Design review: an antibody Fv against a putative pterin-4-alpha-carbinolamine dehydratase

One helical lysine stands out at this site, since the starting antibody meets it in two ways: a methionine lies against it, and a glutamate pairs with its charge. It belongs to a putative pterin-4-alpha-carbinolamine dehydratase from the Terrabacteria group. Nothing here is measured; all structures and outcomes are predictions.

Target sequence: MAKLEESEILSALKEKIKGWEHTGDEIKKVYNFKDFNASIKFVNNLAGIAESMSHHPDIKIQYNKVTLNLSTHDEGGITSKDIKLAQKADEISS

Starting design: VH: EVQLQQSGAELVRAGSSVKMSCKASGYTFTDDDSNWVKQRPGQGLEWIGYIDTDSGETKYNEKFKGKTTLTVDKSSSTAYMQLRSLTSEDSAVYFCARSPPPLMEGTALYWGQGTTLTVSS VL: DISMTQGTSSLSARLGDRVTISCRASQDIGILLNWYQQKPDGTVSLLIYYTDKLHSGVPSRFSGSGSGTDYSLTISTLEQEDIATYFCQQVYGGTATFGGGTKLEIK

H: and L: mark the antibody's heavy and light chains, and target residues have no prefix. Numbering runs sequentially along each chain. The parent is the best design so far, and changes are dropped unless stated otherwise.

Round 1. H:M104->D + L:I31->F replaces a CDR-H3 methionine lying against I49 and K88, and a CDR-L1 isoleucine touching N45 and I92, with a backbone hydrogen bond to N45. In predicted binding, this is a large step backward from the parent. No reliable pose emerges. Placing a carboxylate beside hydrophobic I49 may be costly, but the bulkier phenylalanine could also be responsible.

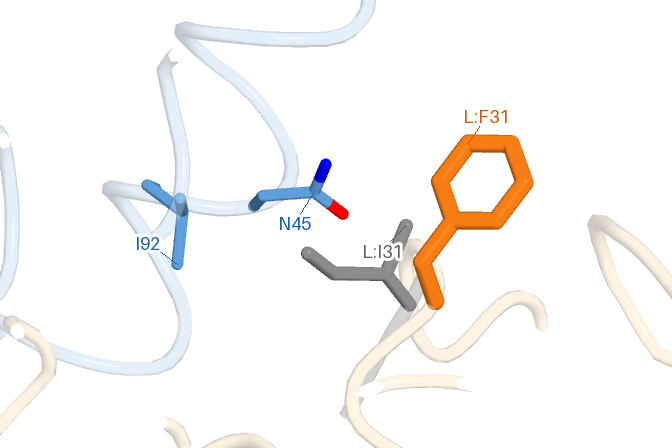
L:I31->F on the parent's pose near N45 and I92, with the old side chain gray, the new one orange and target residues blue. The close-ups each come from a single predicted structure, whose polar contacts are dashed; the discussion ignores those that don't recur across predictions.

Round 2. L:G93->R alters a CDR-L3 glycine that grazes G48, E51 and S52. The resulting binder is expected to grip far less firmly than the parent. It cannot be placed with confidence, probably because arginine lacks room so close to the helix.

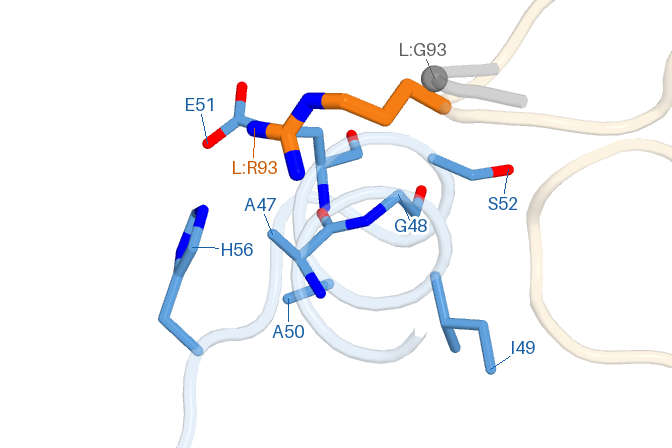
L:G93->R on the parent's pose, near G48, E51, S52 and their neighbors.

Round 3. L:Y50->K removes a CDR-L2 ring resting on E91 and I92. Following this change, the complex shows severely impaired predicted binding. No dependable pose remains. Although lysine could pair with E91, it likely covers I92 poorly.

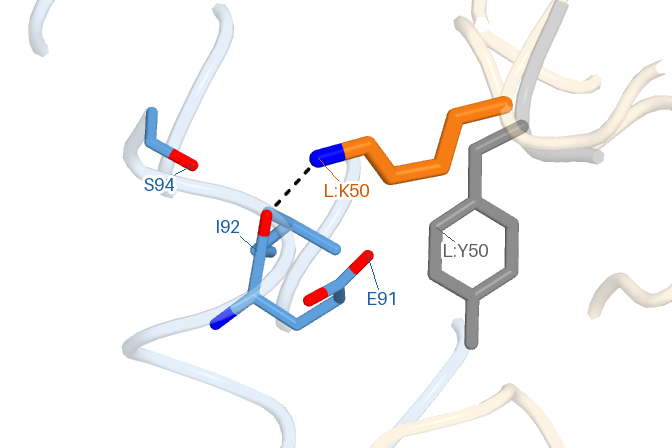
L:Y50->K with E91, I92 and S94.

Round 4. L:Y50->R puts arginine in place of the same tyrosine over E91 and I92. Carrying it, the binder forms a much weaker modelled interaction than the parent. The pose is again uncertain, suggesting that nonpolar surface matters more here than a charge opposite to that of E91.

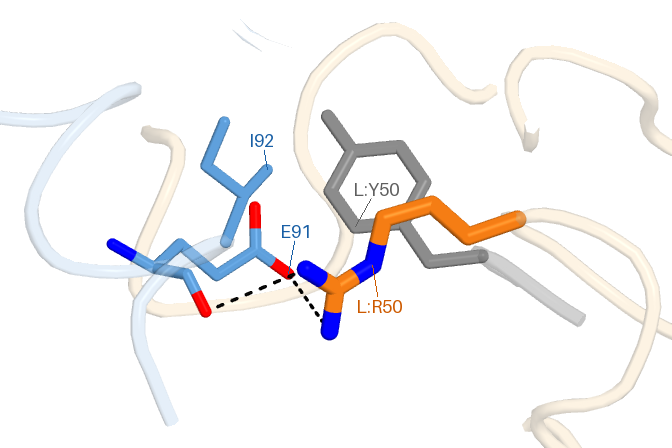
L:Y50->R with E91 and I92.

Round 5. H:L103->E changes a CDR-H3 leucine that only brushes K88. The prediction is that this weakens binding. The glutamate finds no stable partner. Hydrogen bonds appear from the H:G106 backbone to K88 and from L:Y50 to E91, but H:P102 leaves Q87 and E91, and H:M104 leaves I49. The charge may rearrange the loop.

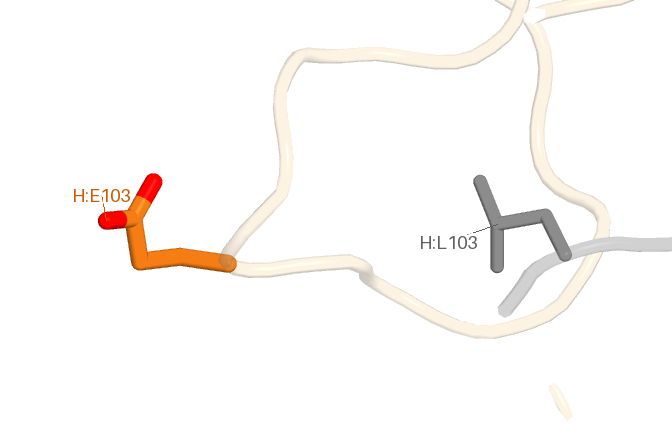
H:L103->E with the parent laid onto the new pose and no target residue near enough to draw.

Round 6. H:D31->A + H:E57->Q + L:I31->P removes two peripheral acids, the first grazing K16 and K84 and the second K81, along with the isoleucine on N45 and I92. In computed binding, this falls far behind the parent. No credible pose results. Proline may distort CDR-L1, or attraction to the lysines may fade; the effects cannot be separated.

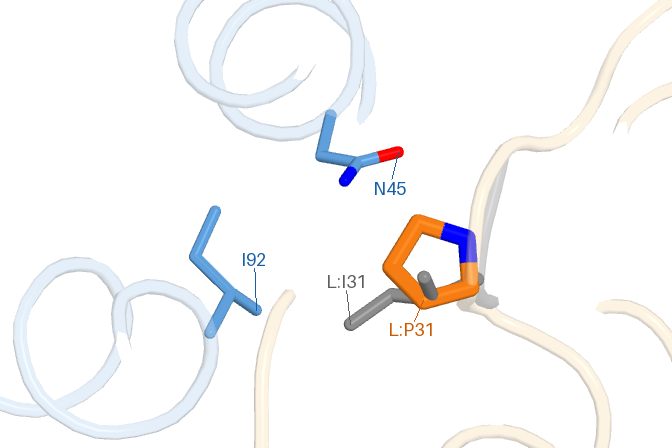
L:I31->P on the parent's pose, near N45 and I92.

Round 7. H:L103->D puts a shorter acid at the leucine bordering K88. It yields a binder predicted to hold less firmly than the parent. The aspartate makes no lasting contact, H:P102 loses E91, and H:M104 loses I49 and K88. Both acids therefore seem to unsettle their neighbors' packing.

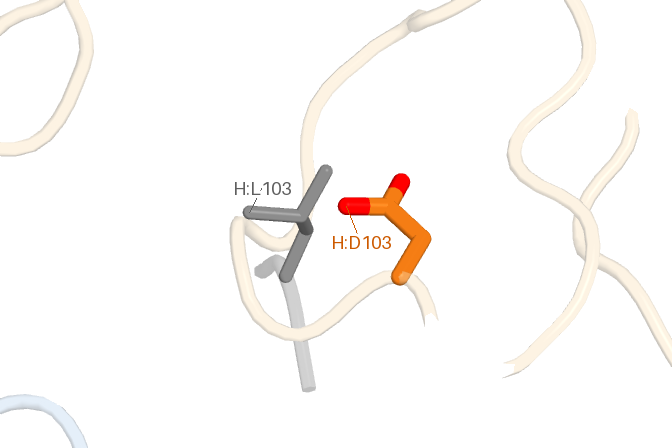
H:L103->D with the parent laid onto the new pose and no target residue within drawing range.

Round 8. H:L103->D + L:G94->A changes that leucine near K88 together with a CDR-L3 glycine skimming S52. The complex shows greatly impaired binding in the prediction. The aspartate remains unpaired and the alanine just reaches E51. H:K59 gains a hydrogen bond to the E51 backbone, but the H:E105 salt bridge to K88 and the L:Y49 hydrogen bond to E91 disappear. Alanine appears to compound the aspartate's cost, though its own contacts do not explain how.

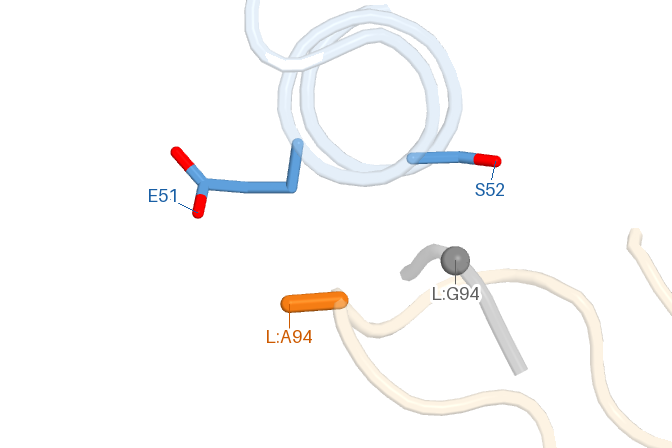
L:G94->A with E51 and S52.

Round 9. H:P102->S + L:G94->Q replaces the CDR-H3 proline against Q87 and E91 and the glycine beside S52. With both, the modelled interaction is stronger than the parent's, and this design becomes the parent. Serine keeps Q87, while glutamine hydrogen-bonds to the E51 backbone and rests on S52. H:D33 gains a salt bridge with K84, H:K59 a hydrogen bond to S52, and H:P101 contact with Q87. Glutamine's polar reach or a more flexible CDR-H3 could account for the gain.

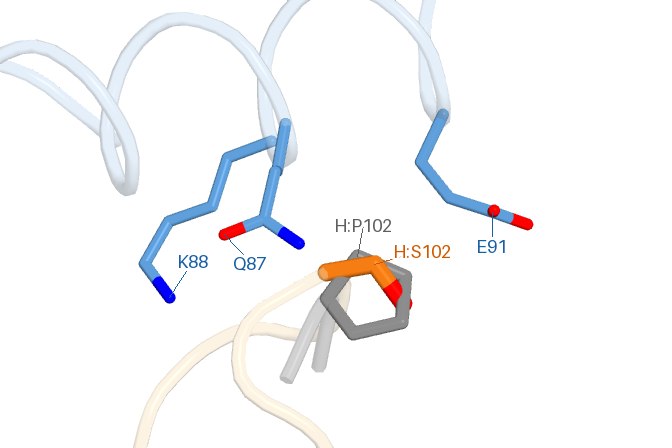
H:P102->S with Q87, K88 and E91.

Round 10. H:P101->G + L:Y50->L replaces a proline touching K84 and Q87, whose backbone hydrogen-bonds to K88, and the tyrosine on E91 and I92. The expectation is that binding stays about the same, so the parent stands. Glycine keeps only the backbone bond, and leucine still covers E91 and I92. H:D31 pairs with K16 and H:M104 reaches I92, while H:E105 trades K88 for S52 and L:Q94 loses its S52 packing. Leucine apparently supplies the nonpolar contact that lysine and arginine do not, although the two changes may offset each other.

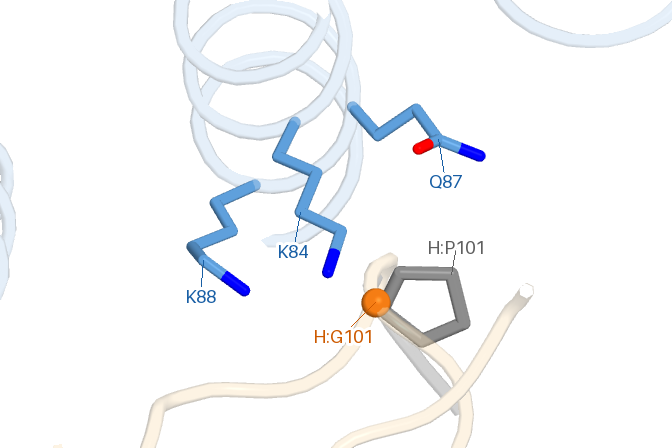
H:P101->G with K84, Q87 and K88.

Round 11. L:I31->Q exchanges the isoleucine that touches N45 and I92 and bonds to N45 through its backbone. In predicted binding, this improves on the parent and is carried forward. Glutamine merely grazes N45, but the pose shifts. H:D31 forms a salt bridge with K16, H:S102 meets E91 and L:L32 meets G48, while H:D33 releases K84 and H:K59 releases S52. The benefit probably comes from this repositioning.

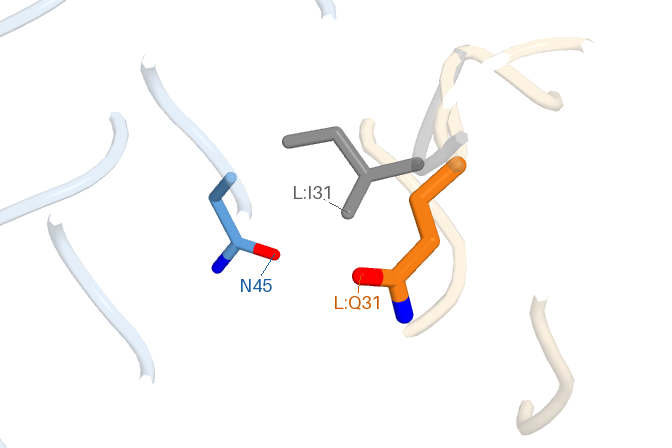
L:I31->Q near N45, with the parent laid onto the new pose.

Round 12. H:M104->P + L:D52->S + L:Y92->K replaces the methionine on I49 and K88, an aspartate paired with K41, and a tyrosine lying on E51 and S52 with a backbone hydrogen bond to S52. This binder is computed to grip much less firmly than the parent. Proline scarcely reaches K88, serine has no steady partner, and lysine only skims E51 and S52. The H:E105 salt bridge also goes. Lost packing and lost charge pairing could both contribute.

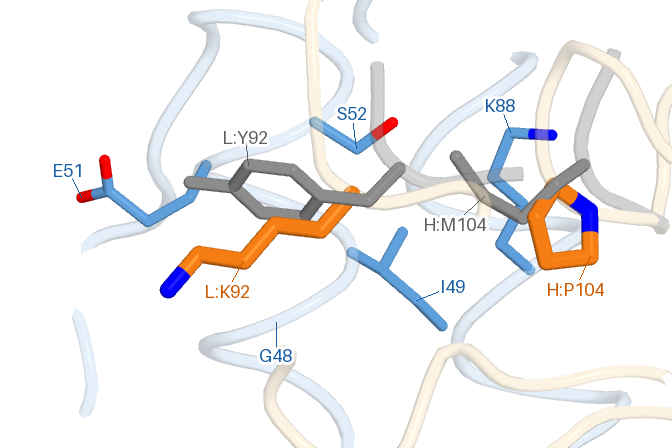
L:Y92->K and H:M104->P with G48, I49, E51, S52 and K88.

Round 13. H:D52->G removes the CDR-H2 carboxylate paired with K84. Following it, the complex shows impaired predicted binding. Glycine makes no stable contact. H:S102 gains a hydrogen bond to E91, but L:Y50 leaves I49 and E91, and L:K53 loses its bond to the S94 backbone. The salt bridge may help seat both chains.

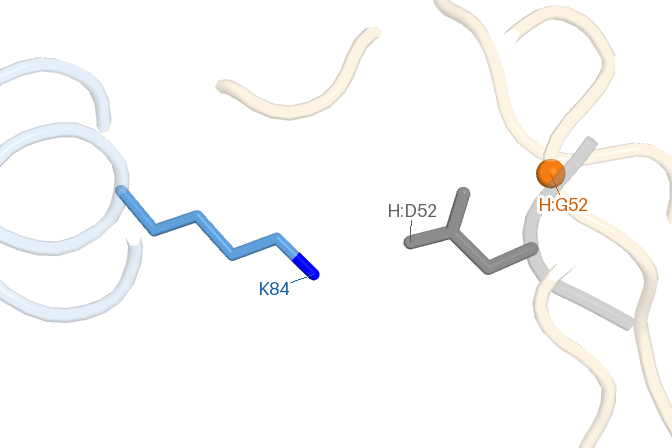
H:D52->G with K84.

Round 14. L:Y92->H swaps the CDR-L3 tyrosine on E51 and S52 for a smaller ring. Carrying it, the binder is predicted to interact far more weakly than the parent. No trustworthy pose is found. The more polar histidine likely cannot reproduce tyrosine's broad contact with the helix.

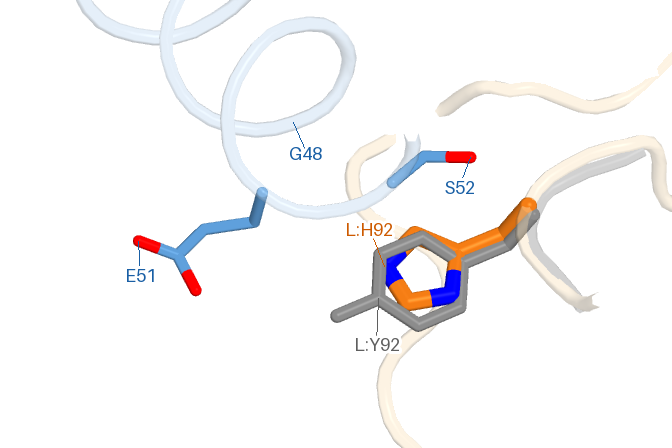
L:Y92->H on the parent's pose, near G48, E51 and S52.

Round 15. H:D31->Y replaces the CDR-H1 aspartate now paired with K16. The prediction is that this sharply weakens binding. Tyrosine finds no steady contact and the pose moves, taking L:L32 off G48 and L:Y50 off I49 and E91. The charge pair plausibly anchors this edge of the interface.

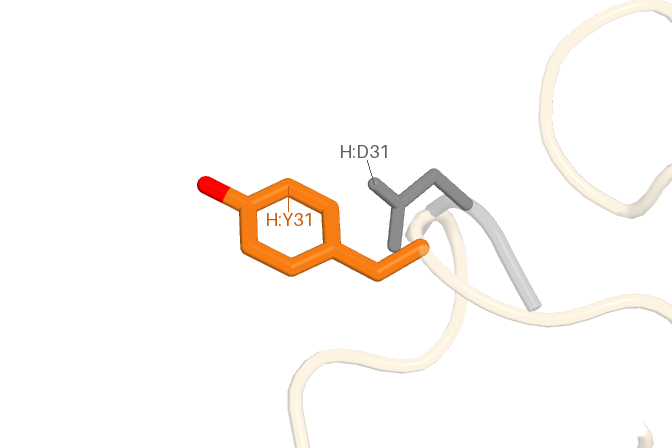
H:D31->Y with the parent laid onto the new pose and no target residue close enough to show.

Round 16. H:D33->Y + H:L109->E + L:Q31->I changes two residues without stable target contacts and the glutamine grazing N45. In predicted binding, this is an improvement over the parent, and all three are kept. H:Y33 lies against K84 and hydrogen-bonds to it, H:E109 stays unengaged, and L:I31 rests on N45. L:L32 loses G48, and L:D52 loses K41. The tyrosine is a plausible source of the gain, but no variant isolates it.

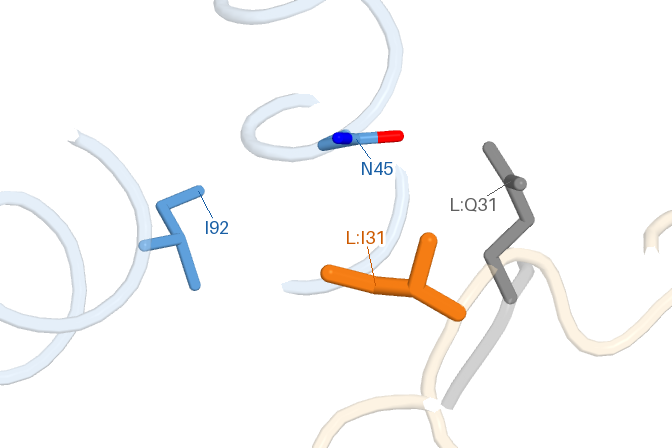
L:Q31->I with N45 and I92.

The best design comes from round 16 and is predicted to bind far better than the start. It carries H:D33->Y + H:P102->S + H:L109->E + L:G94->Q, with the original L:I31 restored.

Final design: VH: EVQLQQSGAELVRAGSSVKMSCKASGYTFTDDYSNWVKQRPGQGLEWIGYIDTDSGETKYNEKFKGKTTLTVDKSSSTAYMQLRSLTSEDSAVYFCARSPPSLMEGTAEYWGQGTTLTVSS VL: DISMTQGTSSLSARLGDRVTISCRASQDIGILLNWYQQKPDGTVSLLIYYTDKLHSGVPSRFSGSGSGTDYSLTISTLEQEDIATYFCQQVYGQTATFGGGTKLEIK

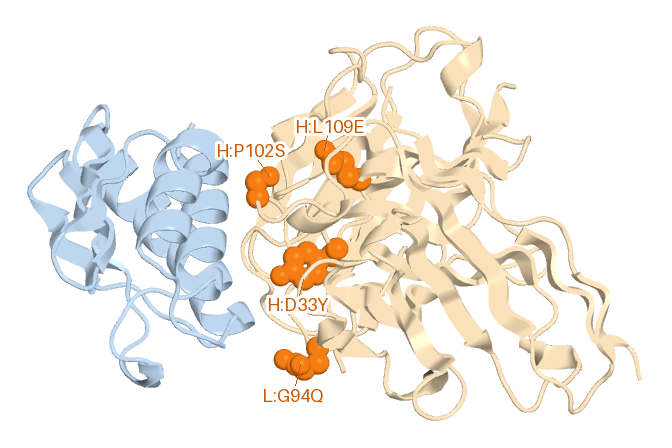
The whole final complex, with the target pale blue, the binder pale orange and side chains that differ from the start as orange spheres.

The predictions favor acids placed directly opposite the target's lysines: H:D31 at K16, H:D52 at K84 and H:E105 at K88. Single changes support the first two, while the third is inferred from contacts. H:Y33 adds a hydrogen-bonding ring at K84.

They also favor uncharged, substantial side chains over I49 and I92, supplied by H:M104, L:L32 and L:Y50, with leucine a possible substitute for the last. The helix at G48, E51 and S52 prefers the broad ring of L:Y92, and L:Y49 offers a hydrogen bond to E91. Position L:31 accepts isoleucine or glutamine.

The predictions argue against positive charge at L:50, arginine at L:93, histidine at L:92 and acids at H:103, despite nearby K88. Aspartate or proline at H:104 and phenylalanine or proline at L:31 are also suspect, though they appear only alongside other changes.